A nanobody against POP8

POP8 is a protein subunit of ribonucleases P and MRP in yeasts of the family Saccharomycetaceae. The site on it spanned several strands, neighbouring loops and the end of a helix.

Target sequence: MGKKTFREWQYFKLSITSFDQDVDDAHAIDQMTWRQWLNNALKRSYGIFGEGVEYSFLHVDDKLAYIRVNHADKDTFSSSISTYISTDELVGSPLTVSILQESSSLRLLEVTDDDRLWLKKVMEEEEQDCKCI

Starting nanobody: EVQLVESGGGLVQAGGSLRLSCAASGFTGSITLETWYRQAPGKEREWVAAINQGGYTAYADSVKGRFTISRDNSKNTVYLQMNSLKPEDTAVYYCNVAEIVGGEIVENYWGQGTQVTVSS

Here is the predicted structure of the unmutated complex.
Amino acid sequence: MGKKTFREWQYFKLSITSFDQDVDDAHAIDQMTWRQWLNNALKRSYGIFGEGVEYSFLHVDDKLAYIRVNHADKDTFSSSISTYISTDELVGSPLTVSILQESSSLRLLEVTDDDRLWLKKVMEEEEQDCKCI
Amino acid sequence: EVQLVESGGGLVQAGGSLRLSCAASGFTGSITLETWYRQAPGKEREWVAAINQGGYTAYADSVKGRFTISRDNSKNTVYLQMNSLKPEDTAVYYCNVAEIVGGEIVENYWGQGTQVTVSS
């Protein structure tokens, strides 16, 4: 049994935008909606290869999501997001997602002071994974 | 300070065409989404067509194949080409623009609306 190898990640700070202020006021955007949106975008753009892209939510806060993807899949992930608008199947109005920040370094993601606790936990988990090398 | 000005509405016979324009000014952030909505008397407002920052488009089923949204970035203007118009397309048409301000806050802005009337 060999030692764990270092995994190379790409990190995304994303914003989701609805067309309608009423949808925003209803707080209809939760993590399941984010997951459905992302999965649909990947499938629409890349079919079965897009469905094979693994990503993880690091944190979801209202209209923001922080996501980790294998570094090798970063371009597939980013292009899928940029080229997709959902119609009304998720929240009754269209949704688009914008990439606010993309980085290979988690420390470089801009988070609010309120969000630093989750960032610290994720950094500790990734440091544990790297100590096996 | 943000202004959206719609134009191009009017009276047209069924089967005819109109082109709506939405000229945008005063934005300080990144425009993420531009949408045409419509509202007929006694009905709820409904989205019609949308275009995102990358130029990708979506349409409501009721207008797909007849309406086309497009954008001219040099003029900061979004268009709605409406072909094969039907009496049920009669409504006030509104332009909506979503902007990311300050790096992560989304603001939506609405135009005043332009009337489209399709007679049979």

Residues are numbered sequentially along each chain, without an antibody numbering scheme. At the outset, the binder's CDR1 and framework met target F19, CDR2 lay against target S82, T83 and I85, and CDR3 crossed the strands bearing target K13, T17 and L100. All structures and binding outcomes described here were computed, and none was measured.

The first variant carried Y56→T and N108→K. Binder Y56 had rested on target T83, while N108 had only grazed target S18, F19, Q21 and D24. Predicted binding improved, and the variant became the incumbent, the design on which further swaps were made. T56 touched target T83 and I85 and hydrogen-bonded to the S82 backbone. K108 bonded to the backbone of target S18 and formed a salt bridge with D24. Either set of polar contacts could explain the gain.

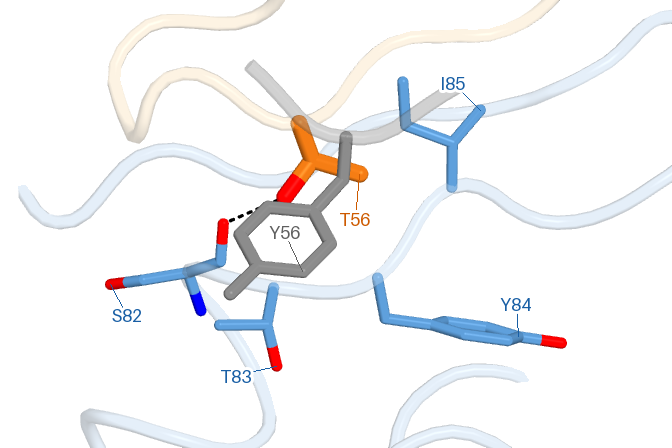
Binder Y56→T, with the old side chain gray, the new one orange, and target S82, T83, Y84 and I85 blue. Only one of the repeated predictions is pictured each time, with dashes for its possible hydrogen bonds; the text counts only contacts that most of the models share.

G103→T replaced a CDR3 glycine that had brushed target K13, L64 and L100. Predicted binding was stronger, and the swap was kept. T103 hydrogen-bonded through its backbone to target K13, lay against Q101 and E110, and bonded to E110, while binder T32 gained a hydrogen bond to target S98. A small polar side chain probably engaged surface that glycine could not reach.

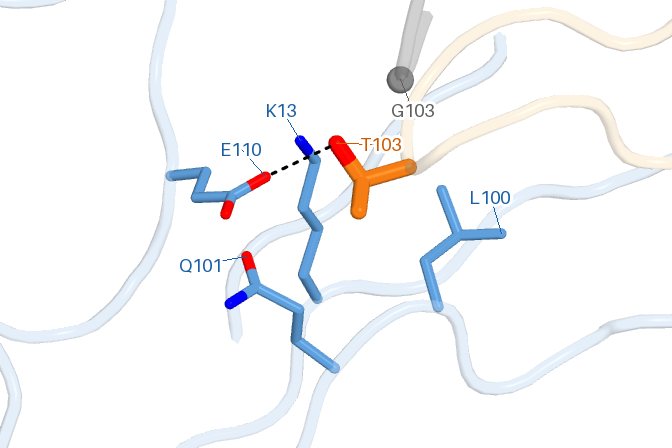
Binder G103→T beside target K13, L100, Q101 and E110.

Next came N52→L, I105→G and V106→L. Binder N52 had hydrogen-bonded to the backbone of target S82 and Y84, I105 had lacked a steady partner, and V106 had skimmed target S15. This was a better predicted binder and became the incumbent. L52 nestled against target T83, I85 and T96, G105 grazed L100, and both L106 and K108 engaged target T17. Nonpolar packing around I85 may have outweighed the lost hydrogen bonds, though no swap was tested alone.

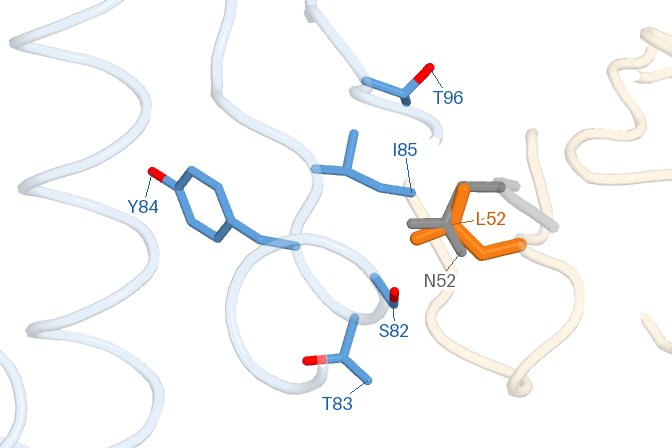
Binder N52→L among target S82, T83, Y84, I85 and T96.

L52→T and G105→D altered the leucine lying against target T83, I85 and T96 and the glycine near target L100. Predicted binding was reduced, and the incumbent stood. T52 kept only I85, while D105 hydrogen-bonded to target S15. The shorter side chain at 52 may have lost more than the new bond supplied.

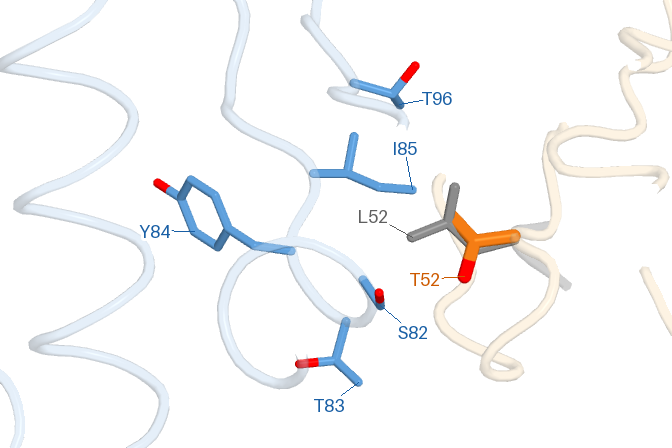
Binder L52→T with target T83, I85, T96 and their neighbours.

A50→T and L52→A changed the alanine touching target F19 along with the same leucine. Predicted binding was far weaker, and neither swap was kept. T50 still met F19, but A52 scarcely reached target S82 and I85. Binder L33 also lost F19, and binder I100 lost target S98. A gap at 52, crowding at 50, or both could have been responsible.

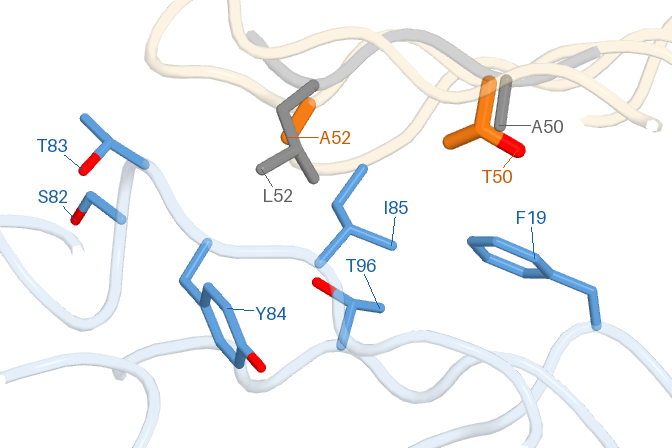
Binder L52→A and A50→T near target F19, T83, I85 and T96.

L106→I exchanged the leucine resting on target T17 for its isomer. Predicted binding was essentially unchanged, so leucine stayed. I106 made only glancing contact with target S15, S98 and L100, and binder I100 lost its contact with L100. The thinner contacts did not explain the even result.

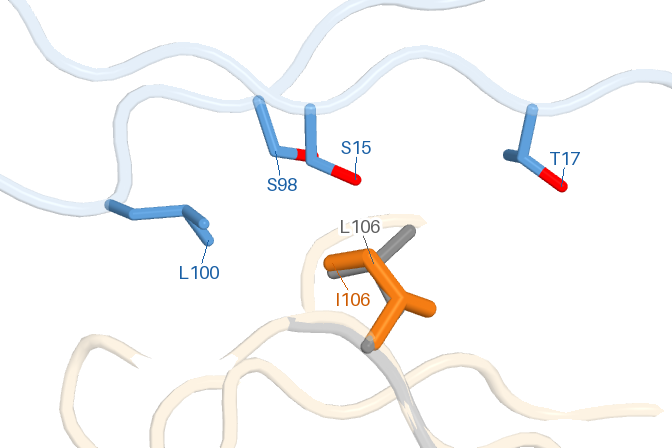
Binder L106→I beside target S15, T17, S98 and L100.

L52→K put a charged side chain where leucine had touched target T83, I85 and T96. Predicted binding remained about the same, and the incumbent was retained. K52 lay along target S82 and I85 and hydrogen-bonded to T96 and to the backbone of I81, Y84 and V97. Its long hydrocarbon stem probably stood in for leucine, while those bonds offset the cost of taking its charge out of water.

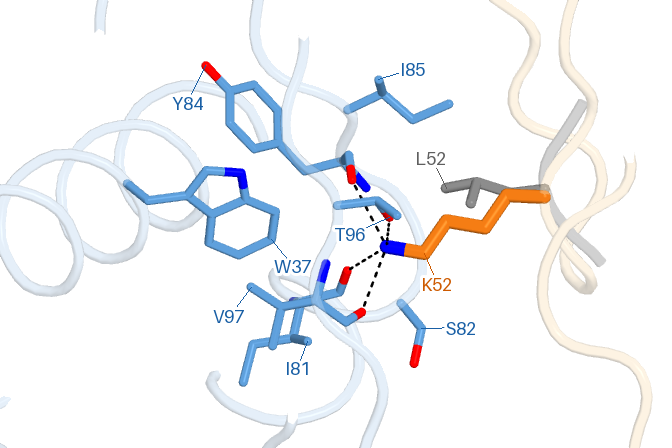
Binder L52→K among target I81, S82, Y84, I85, T96 and V97.

In the variant with I100→P and G105→V, the old isoleucine had covered target S98 and L100, and the glycine had grazed L100. The result was a poorer predicted binder, which was set aside. P100 retained only L100, and V105 added no firm contact. Losing S98 may have mattered, as may the tighter limits both swaps placed on the CDR3 backbone.

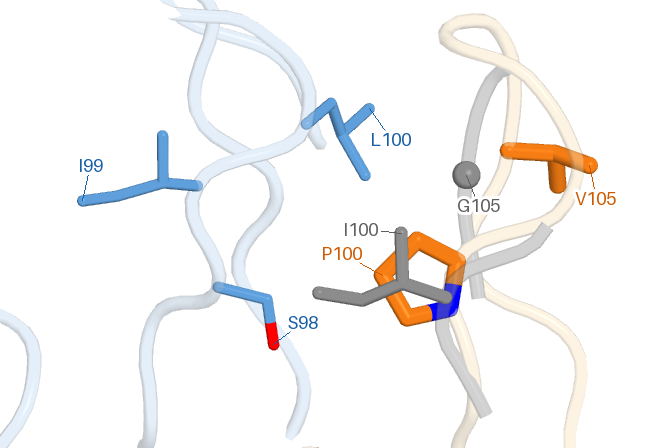
Binder I100→P and G105→V over target S98, I99 and L100.

T103→Y, E104→M and K108→L were made together. Binder T103 had engaged target K13, Q101 and E110, E104 had brushed K13, L64 and L100, and K108 had bonded to T17, S18 and D24. Predicted binding was greatly reduced, and all were discarded. Y103 preserved the threonine's contacts and M104 remained peripheral, but L108 found no lasting partner. Binder I100 and L106 also lost target S98 and T17, respectively. Removing the lysine's salt bridge and hydrogen bonds was the likeliest cause, although it was not isolated.

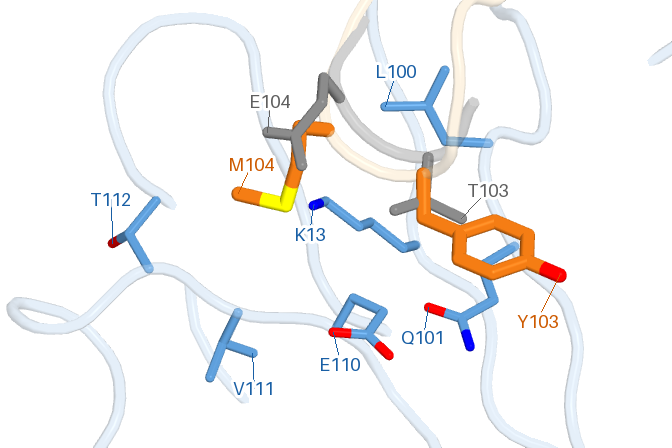
Binder T103→Y and E104→M near target K13, L100, Q101 and E110.

A50→Y placed an aromatic ring where alanine had met target F19. Predicted binding was much weaker, and alanine stayed. The variant could not be placed reliably on the target, so its contacts were unknown. Tyrosine was probably too large for the space beside F19.

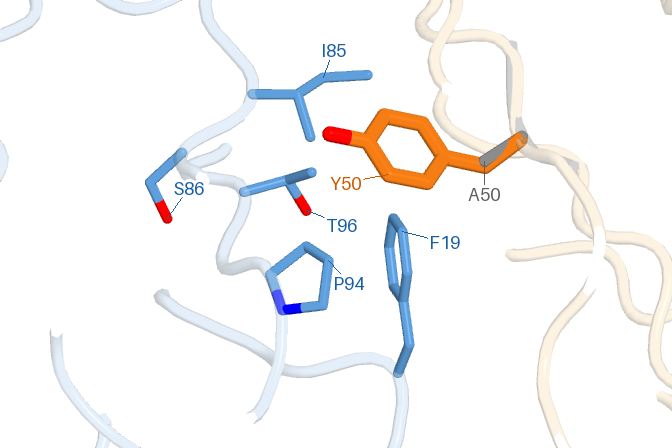
Binder A50→Y, laid onto the incumbent's pose, with target F19, I85, S86, P94 and T96.

T35→P changed a CDR1 residue in light contact with target F19. The swap reduced predicted binding and was dropped. P35 made no consistent contact with the target. With so little contact to lose, the cost may have come from proline disturbing the binder's own strand.

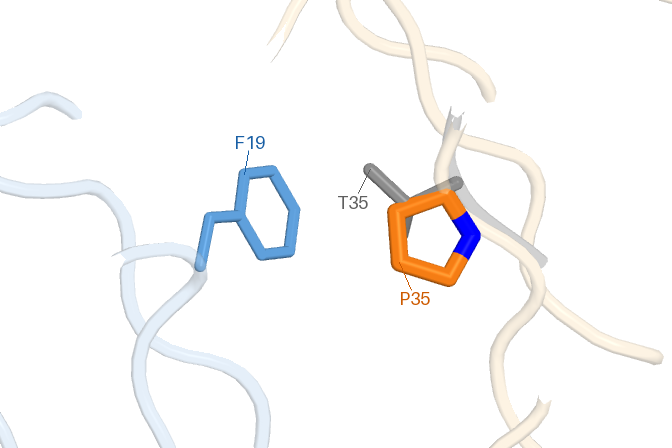
Binder T35→P beside target F19.

Another variant combined L33→Y, I100→T and L106→F. Binder L33 had touched target F19 and T96, I100 had covered S98 and L100, and L106 had rested on T17. It was a far poorer predicted binder and was not pursued. Y33 kept the leucine's partners and both new rings met target T17, but T100 only skimmed L100. Binder K108 lost T17, and binder T32 lost its bond to target S98. The rings may have displaced the lysine, while threonine offered the strand less nonpolar surface.

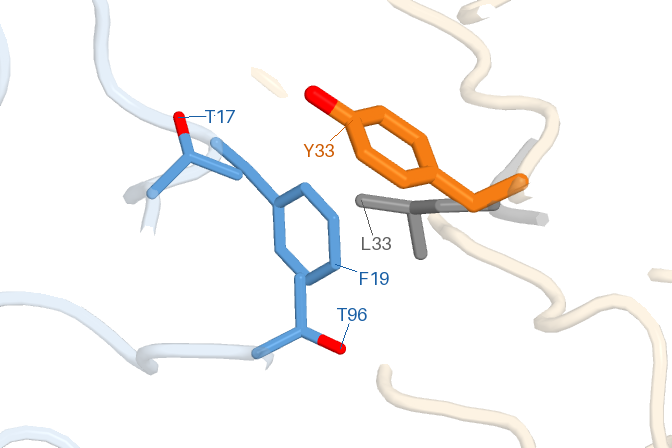
Binder L33→Y with target T17, F19 and T96.

T32→I and L106→G replaced the threonine bonded to target S98 and the leucine against target T17. Predicted binding was sharply reduced, leaving the incumbent in place. No dependable model of the complex emerged. Isoleucine lacks a hydroxyl and glycine lacks a side chain, so either swap could have removed a useful contact.

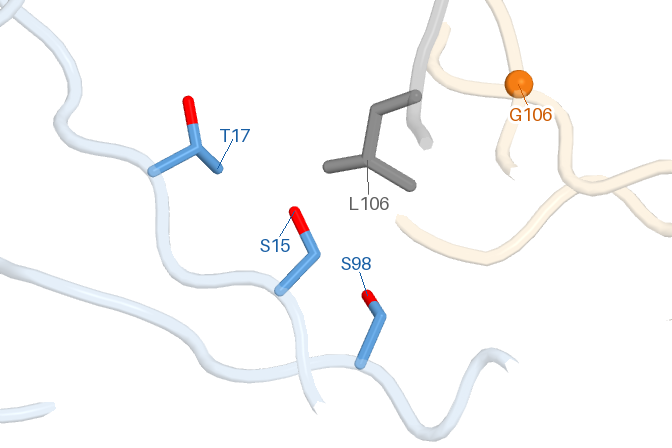
Binder L106→G, laid onto the incumbent's pose, with target S15, T17 and S98.

T103→Q, G105→W and L106→H all fell in CDR3, where the threonine had engaged target K13, Q101 and E110, the glycine had grazed L100, and the leucine had touched T17. Predicted binding was weaker, and the swaps were rejected. H106 kept T17 and bonded to target S15, but Q103 and W105 made only faint contacts, and binder T32 lost its bond to target S98. The losses at 103 and 32 plausibly outweighed the new bond.

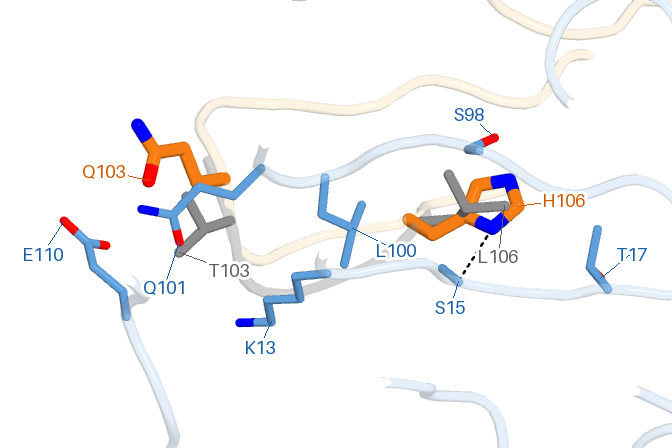
Binder T103→Q and L106→H near target K13, S15, T17, Q101 and E110.

L33→Q, L52→A and I100→V changed one residue in each CDR. Binder L33 had met target F19 and T96, L52 had met T83, I85 and T96, and I100 had met S98 and L100. Predicted binding was far weaker, and the incumbent held. Q33 kept F19 and hydrogen-bonded to T96, but A52 retained only I85 and V100 only L100. Binder Y37 lost target F19, L106 shifted from target T17 to S98, and K108 lost its bond to T17. Removing nonpolar surface in several places probably loosened the whole interface.

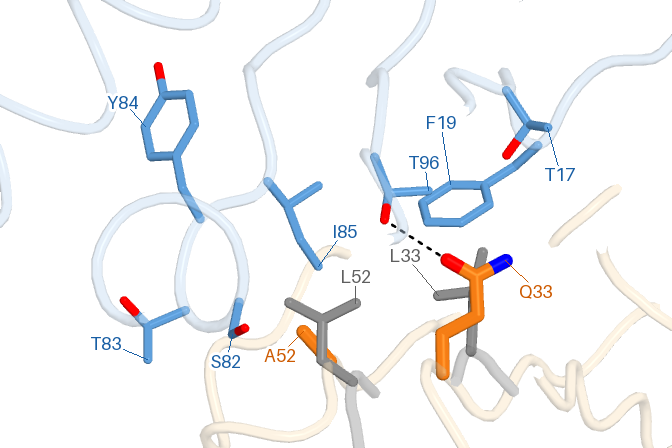
Binder L52→A and L33→Q near target F19, T83, I85 and T96.

The best design overall was the third variant, which carried N52→L, Y56→T, G103→T, I105→G, V106→L and N108→K. It was a far better predicted binder than the starting nanobody, and its interface was modelled with confidence.

Final nanobody: EVQLVESGGGLVQAGGSLRLSCAASGFTGSITLETWYRQAPGKEREWVAAILQGGTTAYADSVKGRFTISRDNSKNTVYLQMNSLKPEDTAVYYCNVAEIVGTEGLEKYWGQGTQVTVSS

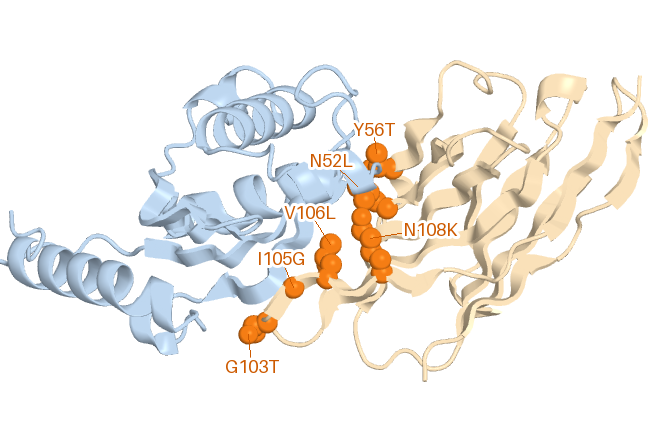
The final complex, with the target pale blue, the binder pale orange, and side chains that differ from the start as orange spheres.

The predictions favored a closely fitted nonpolar centre, with binder L33, Y37, W47 and a small A50 surrounding target F19. Beside it, binder L52, T56 and A58 covered target I85, and position 52 suited a side chain long enough to reach target T96, with lysine serving about as well as leucine. Aliphatic I100 and L106 lay across the target's strands, and isoleucine was tolerated at 106. Around this centre the favored design had polar anchors: threonines at binder 32, 56 and 103, and a lysine at 108 facing target D24.

The predictions disfavored tyrosine at binder 50 and proline at 35, each tested alone. On the less certain evidence of combined swaps, they also disfavored shortening 52 or 100, crowding target T17 with aromatic rings, removing the side chain at 106, and giving up the polar contacts at 32, 103 or 108.